# Substitutions in a minibinder against an IrrE N-terminal-like domain

## The starting design and how it sat

The starting design was a 64-residue minibinder directed at an IrrE N-terminal-like domain-containing protein from Sphaerotilaceae, possibly a single domain of that protein. Every structure and outcome here was computed, and none was measured.

Target: MSAAPFPKSRFSDALPPEEAAARHRLIGTIADELRQAHWHPATLPVSAQDLAEGAGVEVRARGGAQEPLYPYRGRLLYLDERPVIEVNLGEDAARRRIVLAHALGHHLLGHGPVPPETLVTLSTCCPRRIEQEAHHFALDLLMPEVAIYRLMDHGMLSARKLANKFQVPEASLHERMQALDRRSGYL

Starting binder: MGKIVRFKKDDDLEDVAKELLKLVEDEEDKKDIREVVKKAMEDGDTEINVGYLLAIINYRRRLR

Computed backbone of the complex, before any changes:
């Protein structure tokens, strides 16, 4: 098992505003198309594993009681050019869902092989565009805008209840809502 | 996380909504606030995230 070199020059940290907007729309489009093709029945929570498998990505469970020394929250690997995502059973289910969706984002957005530590970094303190893109993809994939508004339209207006419906960490729901608010101005 | 309005199960809808209604001018928006707050109370909630409420009100406005 070995990691390939990371071609950093392909993913500059800054894009012109028009290109950044196009990337933002592309991320949403890929998430939408994946759900349209493989999210059936379209029930909550969104199964990141079903979507990954639908996209041709093998998902492997690692860690947990059977493998207590597994050191990563998750990994994206290319084994004989086949994409494989590992998730750590030692993480709670909500975190595993996010890590899996984040890794899937790296693959579908063309980031190529990434170091395992990027899958545990959900902070914006590092100006890493591909991490921000993968994070955006994960939030969009697991918390579809239409589903959020449908739940809120029926009166679900607490962060705890919404996060529970999507089976994601409450912090991830807040991040999703903040991203949606940057378009509306009310959050 | 922004402001939260907290209330009890048996509180009156208008008491829960009163400060929220001050956040909008349009009468259709006020109607929507009352409707969504009523649904939250009927669902047994004891808190409303103000930002989330305003997001759904803006969403409804765009659909009109």
């Amino acid at each position: 098992m070995s990691a390939a070199p990371f071609p950093k020059s392909r993913f500059s940290d800054a894009l012109p505003p028009e290109e950044a907007a196009a990337r933002h729309r592309l991320i949403g489009t890929i998430a939408d198309e994946l759900r349209q093709a493989h999210w059936h029945p379209a029930t909550l929570p969104v199964s990141a594993q079903d979507l990954a498998e639908g996209a041709g990505v093998e998902v492997r469970a690692r860690g947990g009681a059977q493998e207590p020394l597994y050191p990563y929250r998750g990994r994206l690997l290319y084994l004989d050019e086949r994409p494989v995502i590992e998730v750590n059973l030692g993480e709670d289910a909500a975190r595993r869902r996010i890590v899996l969706a984040h890794a899937l984002g790296h693959h579908l957005l063309g980031h190529g092989p990434v170091p395992p530590e990027t899958l545990v970094t959900l902070s914006t303190c590092c100006p890493r565009r591909i991490e921000q893109e993968a994070h955006h993809f994960a939030l969009d994939l697991l918390m579809p805008e239409v589903a959020i508004y449908r739940l809120m339209d029926h009166g679900m207006l607490s962060a705890r209840k919404l996060a529970n419906k999507f089976q994601v960490p409450e912090a991830s729901l807040h991040e999703r809502m903040q991203a949606l608010d940057r378009r509306s101005g009310y959050l | 996380m922004g402001k939260i309005v907290r209330f009890k199960k048996d509180d009156d809808l208008e008491d829960v909504a009163k400060e929220l209604l001050k956040l909008v001018e349009d009468e259709e928006d006020k109607k929507d606030i009352r409707e969504v707050v009523k649904k939250a109370m009927e669902d047994g909630d004891t808190e409303i995230n103000v930002g989330y409420l305003l997001a759904i009100i803006n969403y409804r406005r765009r659909l009109r």

The binder lay over the target's G155–S158 loop and neighbouring helices. On binder helix 3, Y52 reached into a hydrophobic pocket lined by target M152, L157, A159, L162, L173, M177 and L187, and hydrogen-bonded to H174. Further along, I56, Y59 and R60 covered target Y149, M152 and D153.

On binder strand 2, N49 made a backbone-to-backbone hydrogen bond with target L157, whose side chain was surrounded by binder V36, I48 and L53. Binder K39 and A40, on helix 2, met target D153–G155, while D43 and D45 formed salt bridges with target K161. All substitutions below were in the binder, each candidate being made from the current lead and compared with it.

## Helix 3 and the edges of the site

The first candidate, L53I with I56Q, was predicted to weaken binding greatly. L53 had rested against target L157, and I56 against Y149, M152 and D153, but the variant could not be placed reliably. A beta-branched residue in a helix and a polar amide over a largely hydrophobic surface were both plausible costs.

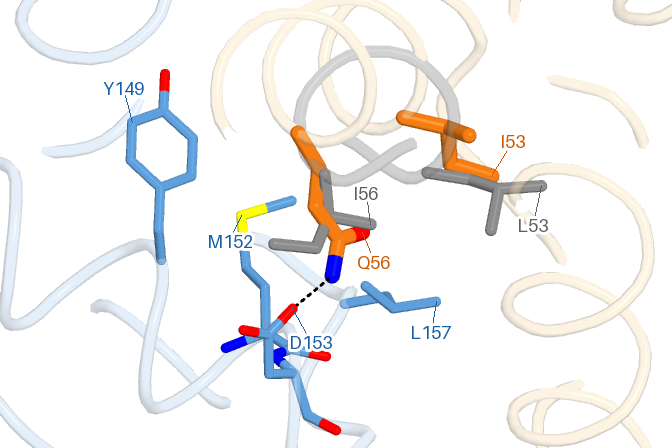
L53I and I56Q near target Y149, M152, D153 and L157, with old side chains in gray, new ones in orange and target residues in blue. These views use one predicted model apiece and draw its polar contacts as dashes; the description keeps to bonds found in a majority of the models.

M1N with R61F came out behind in the prediction. M1 had leaned on target H174 and R61 had grazed Y186, whereas neither replacement held a lasting contact. Those peripheral contacts may have contributed something, though the effects of the two substitutions could not be separated.

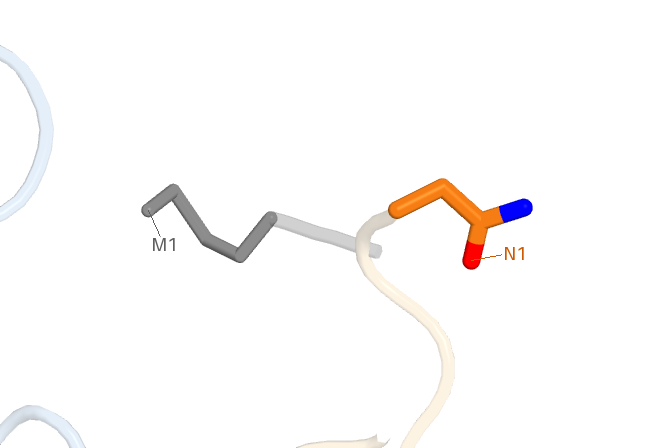
M1N, with the old binder overlaid on the new pose and no target residue close enough to draw.

The calculation disfavored D45Q with Y59I. Q45 still touched target K161 and hydrogen-bonded to the backbone of G155 and L157, but a neutral amide could not keep the salt bridge. I59 stayed against target Y149, while binder Y52 lost L173 and its hydrogen bond to H174. The new bonds apparently did not repay these losses.

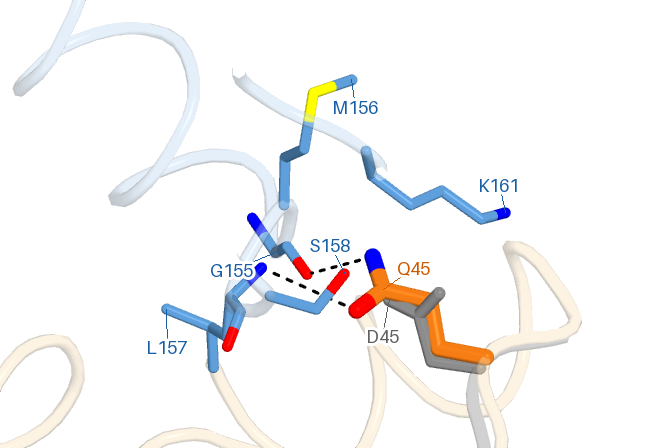
D45Q beside target G155, M156, L157, S158 and K161.

Y52K with R60S was expected to be a much weaker binder, and no dependable binding arrangement emerged. Lysine would have carried a charge into the hydrophobic pocket, where shedding water is costly. Serine was also too short, and lacked the charge, to replace the salt bridge from R60 to target D153.

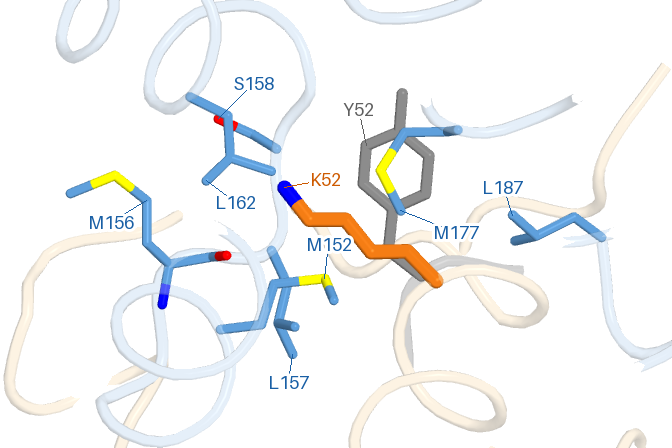
Y52K overlaid on the earlier design's pose, among target M152, L157, L162 and M177.

V36A with L53I fell far behind in the prediction. I53 still met target L157, but the smaller A36 hardly reached it. Binder K39 lost its hydrogen bond to the D153 backbone, and A40 and E47 left G155 and S158, despite new contacts from M1 to M177 and K39 to G155. The grip on the target loop had probably loosened. L53I had now appeared in both candidates that altered this cluster, though never alone.

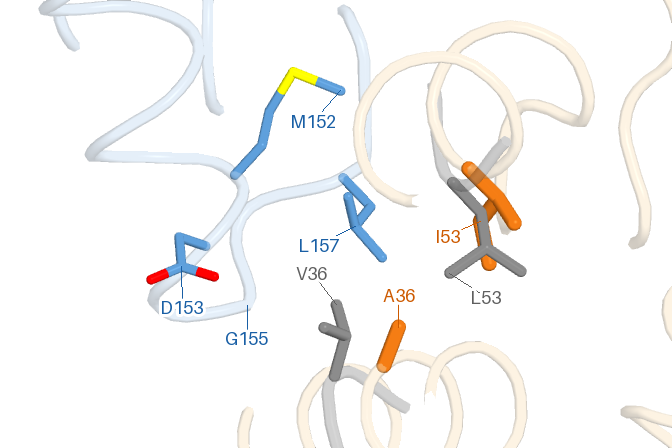
V36A and L53I around target L157, with M152, D153 and G155 nearby.

## The hydrophobic pocket and strand 2

Y52L with N58Q was predicted to strengthen binding and became the current lead. Leucine kept target M152, L157, A159, L162 and M177, giving up L173, L187 and the hydrogen bond to H174. Q58 traded a contact with Y186 for a hydrogen bond to the backbone of target S184, and binder E47 slipped off S158. A compact aliphatic group may have fitted the pocket more comfortably than a ring, but Q58 could have shared the credit.

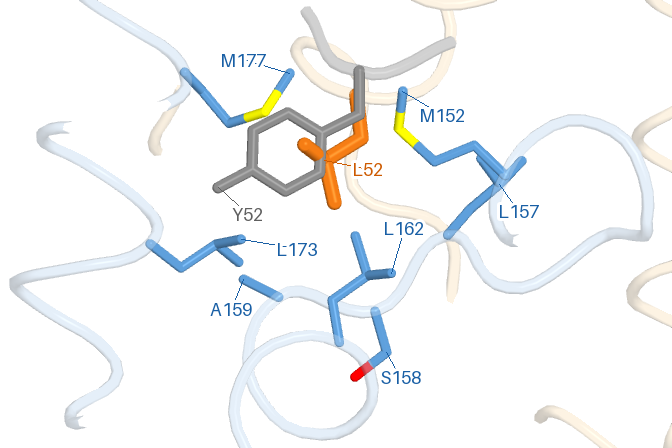
Y52L in the pocket formed by target M152, L157, A159, L162, L173 and M177.

K39R with A55L was disfavored by the calculation. R39 retained the lysine's contacts with target H154 and the D153 backbone, and added a salt bridge to D153. Where A55 had only brushed the target, L55 pressed against M177, L180 and D181. Binder L53 lost L157, perhaps through crowding, but the mostly richer contacts did not explain the result.

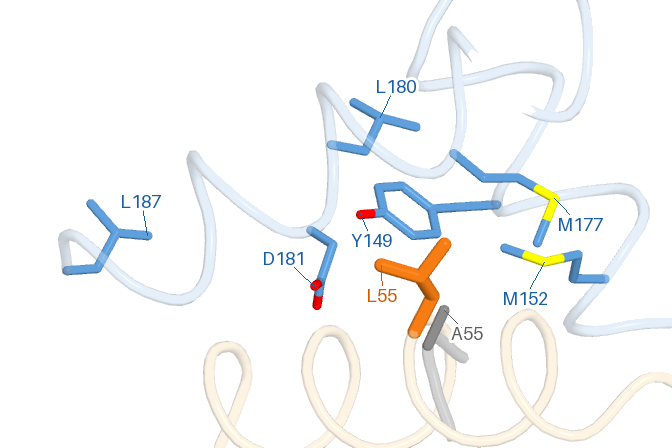
A55L near target Y149, M152, M177, L180 and D181.

A40Q with N49L was predicted to weaken binding sharply, and the complex had no well-defined geometry. A40 had sat against target G155, probably with little room for glutamine. Leucine could in principle have kept the backbone bond from position 49 to target L157, but it removed a small polar side chain of the kind that often stabilizes the start of a helix.

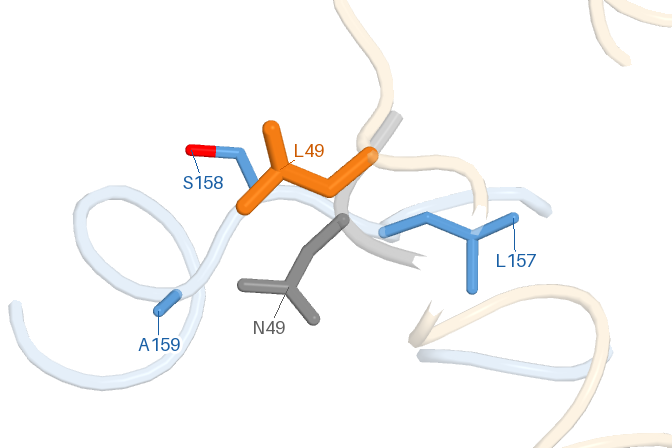
N49L overlaid on the earlier design's pose, beside target L157, S158 and A159.

L53R with Q58R was expected to bind far more weakly. The prediction did not settle on a placement. Arginine at 53 would have put a bulky charged group beside hydrophobic target L157, and the change at 58 replaced the residue that had bonded to the S184 backbone.

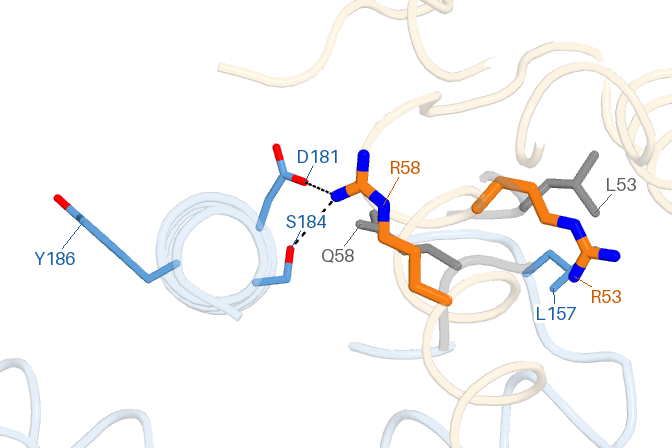
L53R and Q58R with target L157, D181, S184 and Y186.

N49D with I56W came out ahead in the prediction and took over as the current lead, now carrying Y52L and N58Q as well. D49 preserved the backbone bond to target L157. W56 gave up Y149 but lay against M152 and hydrogen-bonded to D153, a mixed surface suited to an indole's nonpolar face and NH group. Binder G51 gained a backbone hydrogen bond to target Y186, while L53 left L157. Aspartate may also have stabilized the start of helix 3, so either substitution could have helped.

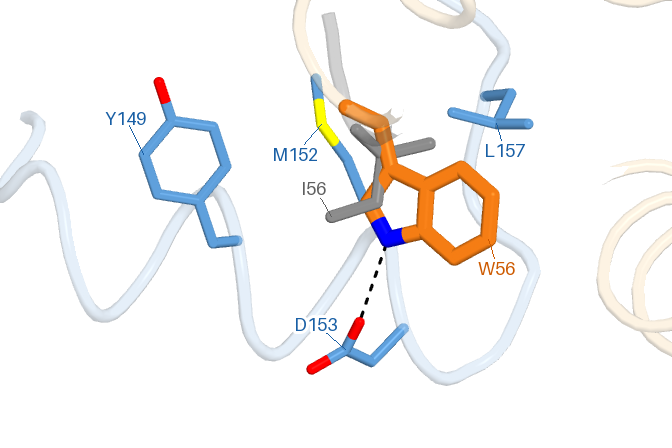
I56W beside target Y149, M152, D153 and L157.

The calculation strongly disfavored A40R with L52K, and found no reliable way to seat the binder. Lysine again placed a charge in the pocket, this time replacing a leucine that also touched target S158 and bonded through its backbone to Y186. Arginine was probably too large for the close approach to G155.

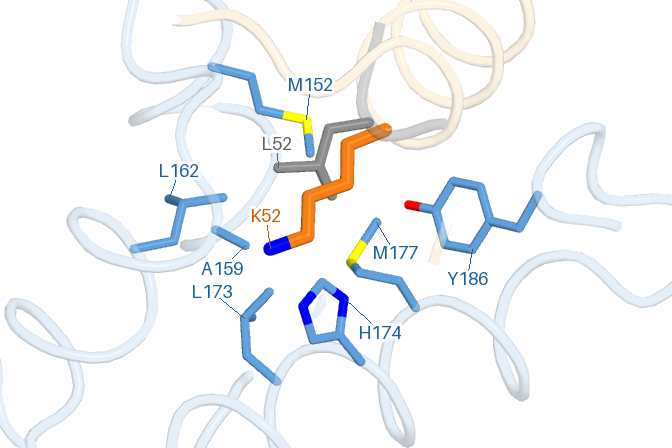
L52K overlaid on the earlier design's pose, among target M152, A159, L162, M177 and Y186.

## The rim, the target loop and helix 3

D43W with L54M left predicted binding about unchanged, and the current lead was kept. By now D43 only skimmed target K161, and neither leucine nor methionine at 54 engaged the target steadily. W43 found M156 and binder E47 regained S158, but the G51–Y186 bond and the L52–S158 contact disappeared. Gains and losses may have cancelled.

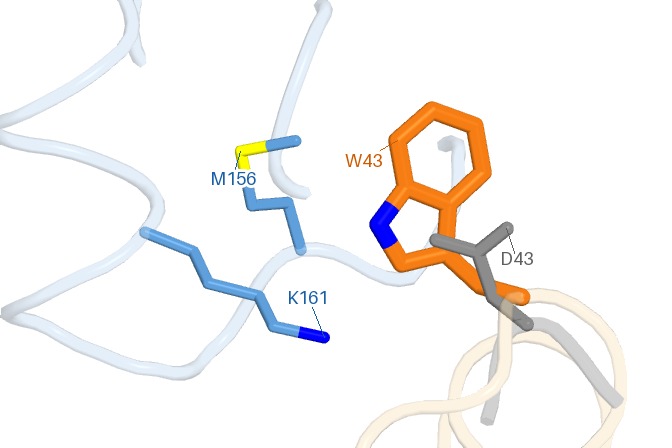
D43W near target M156 and K161.

I48L with Y59L was predicted to be a much weaker binder. L48 still met target L157, and L59 touched E145 as well as Y149. Binder W56 and R60 picked up Y149, but W56 lost its hydrogen bond to D153, L52 lost M152, and G51 lost Y186. These conservative-looking substitutions seemed to have disturbed the seating of helix 3.

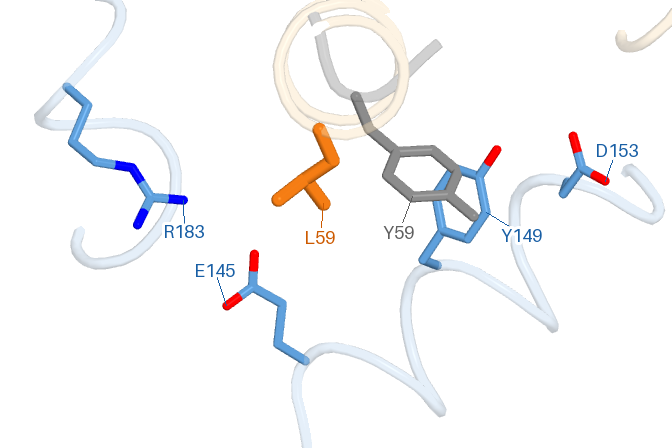
Y59L with target E145, Y149, D153 and R183.

K39L with D49N came out behind in the prediction. L39 stayed against target H154, but its side chain could not hydrogen-bond to the D153 backbone. The binder shifted, and N49 touched M177 instead of pairing with L157. Binder A40 and D45 found L157 and D43 bonded to K161, yet L52 lost L157 and S158, and G51 lost Y186. The lysine may have helped hold the binder in register, although the change at 49 confounded this reading.

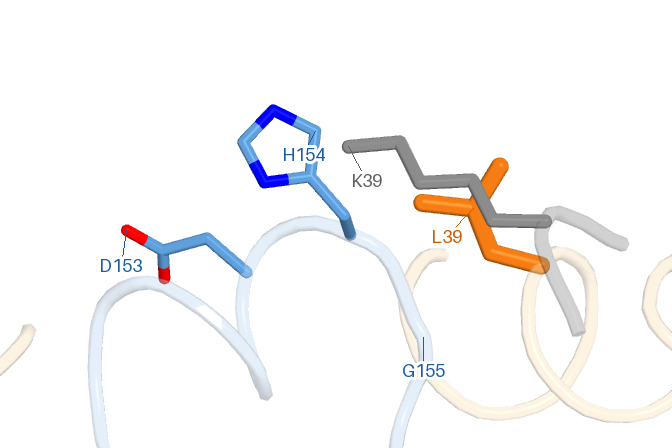
K39L beside target D153, H154 and G155.

L52Y with W56I, which restored two starting residues, was strongly disfavored by the calculation. Y52 regained target L173 and the hydrogen bond to H174, but lost L157 and the backbone bond to Y186, as G51 also lost its bond to Y186. I56 covered Y149, M152 and D153 without the indole's hydrogen bond, and binder L53 returned to L157. Since D49 and Q58 remained, the current lead's predicted advantage depended on L52, W56 or both.

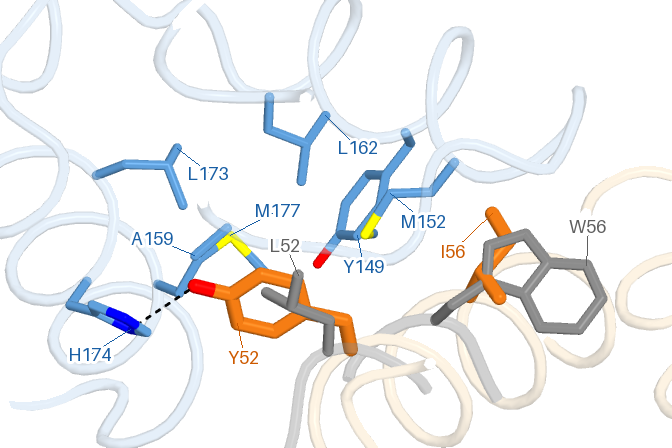
L52Y and W56I with target Y149, M152, A159, L162, H174 and M177.

D49N with W56E was predicted to weaken binding. This time N49 kept the backbone bond to target L157. E56 touched M152 and D153 but brought its negative charge close to that aspartate, probably replacing a hydrogen bond with repulsion. Binder R60 gained a bond to the D153 backbone, while G51 lost Y186 and L52 lost S158.

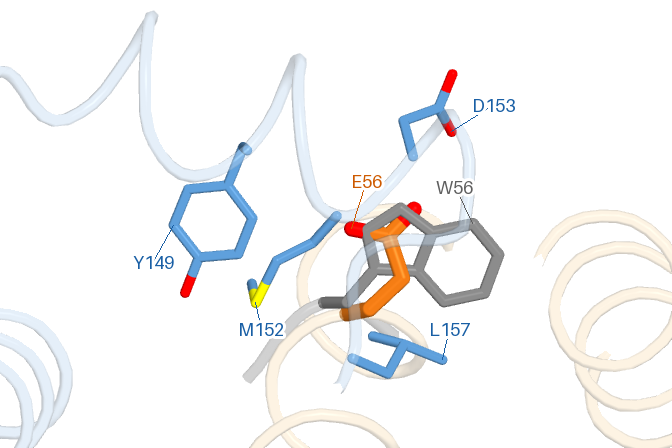
W56E near target Y149, M152, D153 and L157.

D49V with L52Y ended far behind in the prediction. No trustworthy complex was obtained, so there were no new contacts to inspect. Valine, like leucine before it, removed the polar side chain at 49, and tyrosine brought a bulkier group back to the pocket. Either could have unsettled the junction of strand 2 and helix 3.

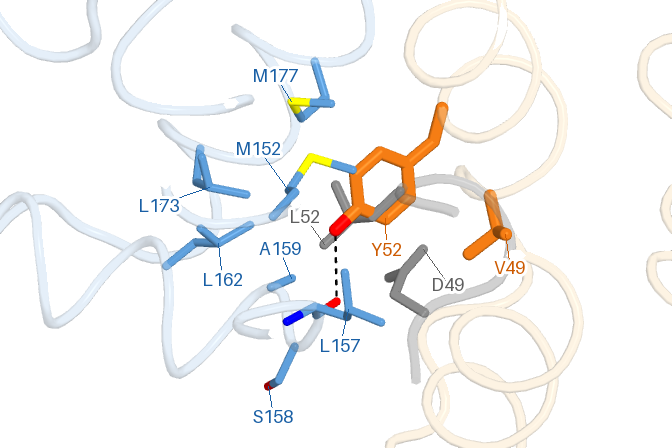
D49V and L52Y with target M152, L157, S158, A159, L162 and M177.

## The final design and the target's preferences

The best design overall carried N49D, Y52L, I56W and N58Q. It was expected to be a much stronger binder than the starting design, and its interface was predicted with confidence.

Final binder: MGKIVRFKKDDDLEDVAKELLKLVEDEEDKKDIREVVKKAMEDGDTEIDVGLLLAWIQYRRRLR

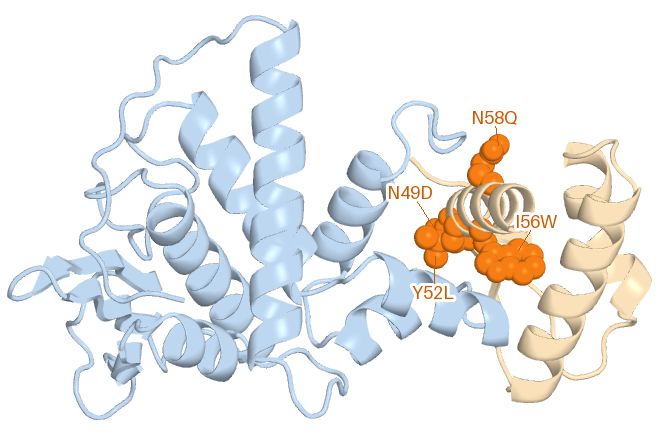
The whole final complex, with the target in pale blue, the binder in pale orange and side chains that differ from the start as orange spheres.

The predictions favored a compact hydrophobic residue at binder position 52, with leucine filling the pocket of target M152, L157, A159, L162 and M177. At 56 they favored tryptophan, which covered M152 while donating a hydrogen bond to D153. At 49 they favored a small polar residue, with aspartate in the best design and the backbone paired to target L157. Because substitutions came in pairs, these preferences were inferences, and the role of Q58 remained uncertain.

Around that core, the calculations favored keeping hydrophobic V36 and I48 against target L157, small A40 against G155, and aromatic Y59 against Y149. Polar support came from binder K39 and R60 at target D153, D45 at K161, E47 at S158, and the backbone of G51 and L52 at Y186. Positions 43 and 54 appeared more tolerant.

The predictions argued against charge in the pocket, an acid at 56, large residues at 40, hydrophobic residues at 49, and isoleucine or arginine in place of L53. Added contacts alone did not mark a better design, and the favored arrangement kept the backbone pairing with the target loop while seating helix 3 in the pocket.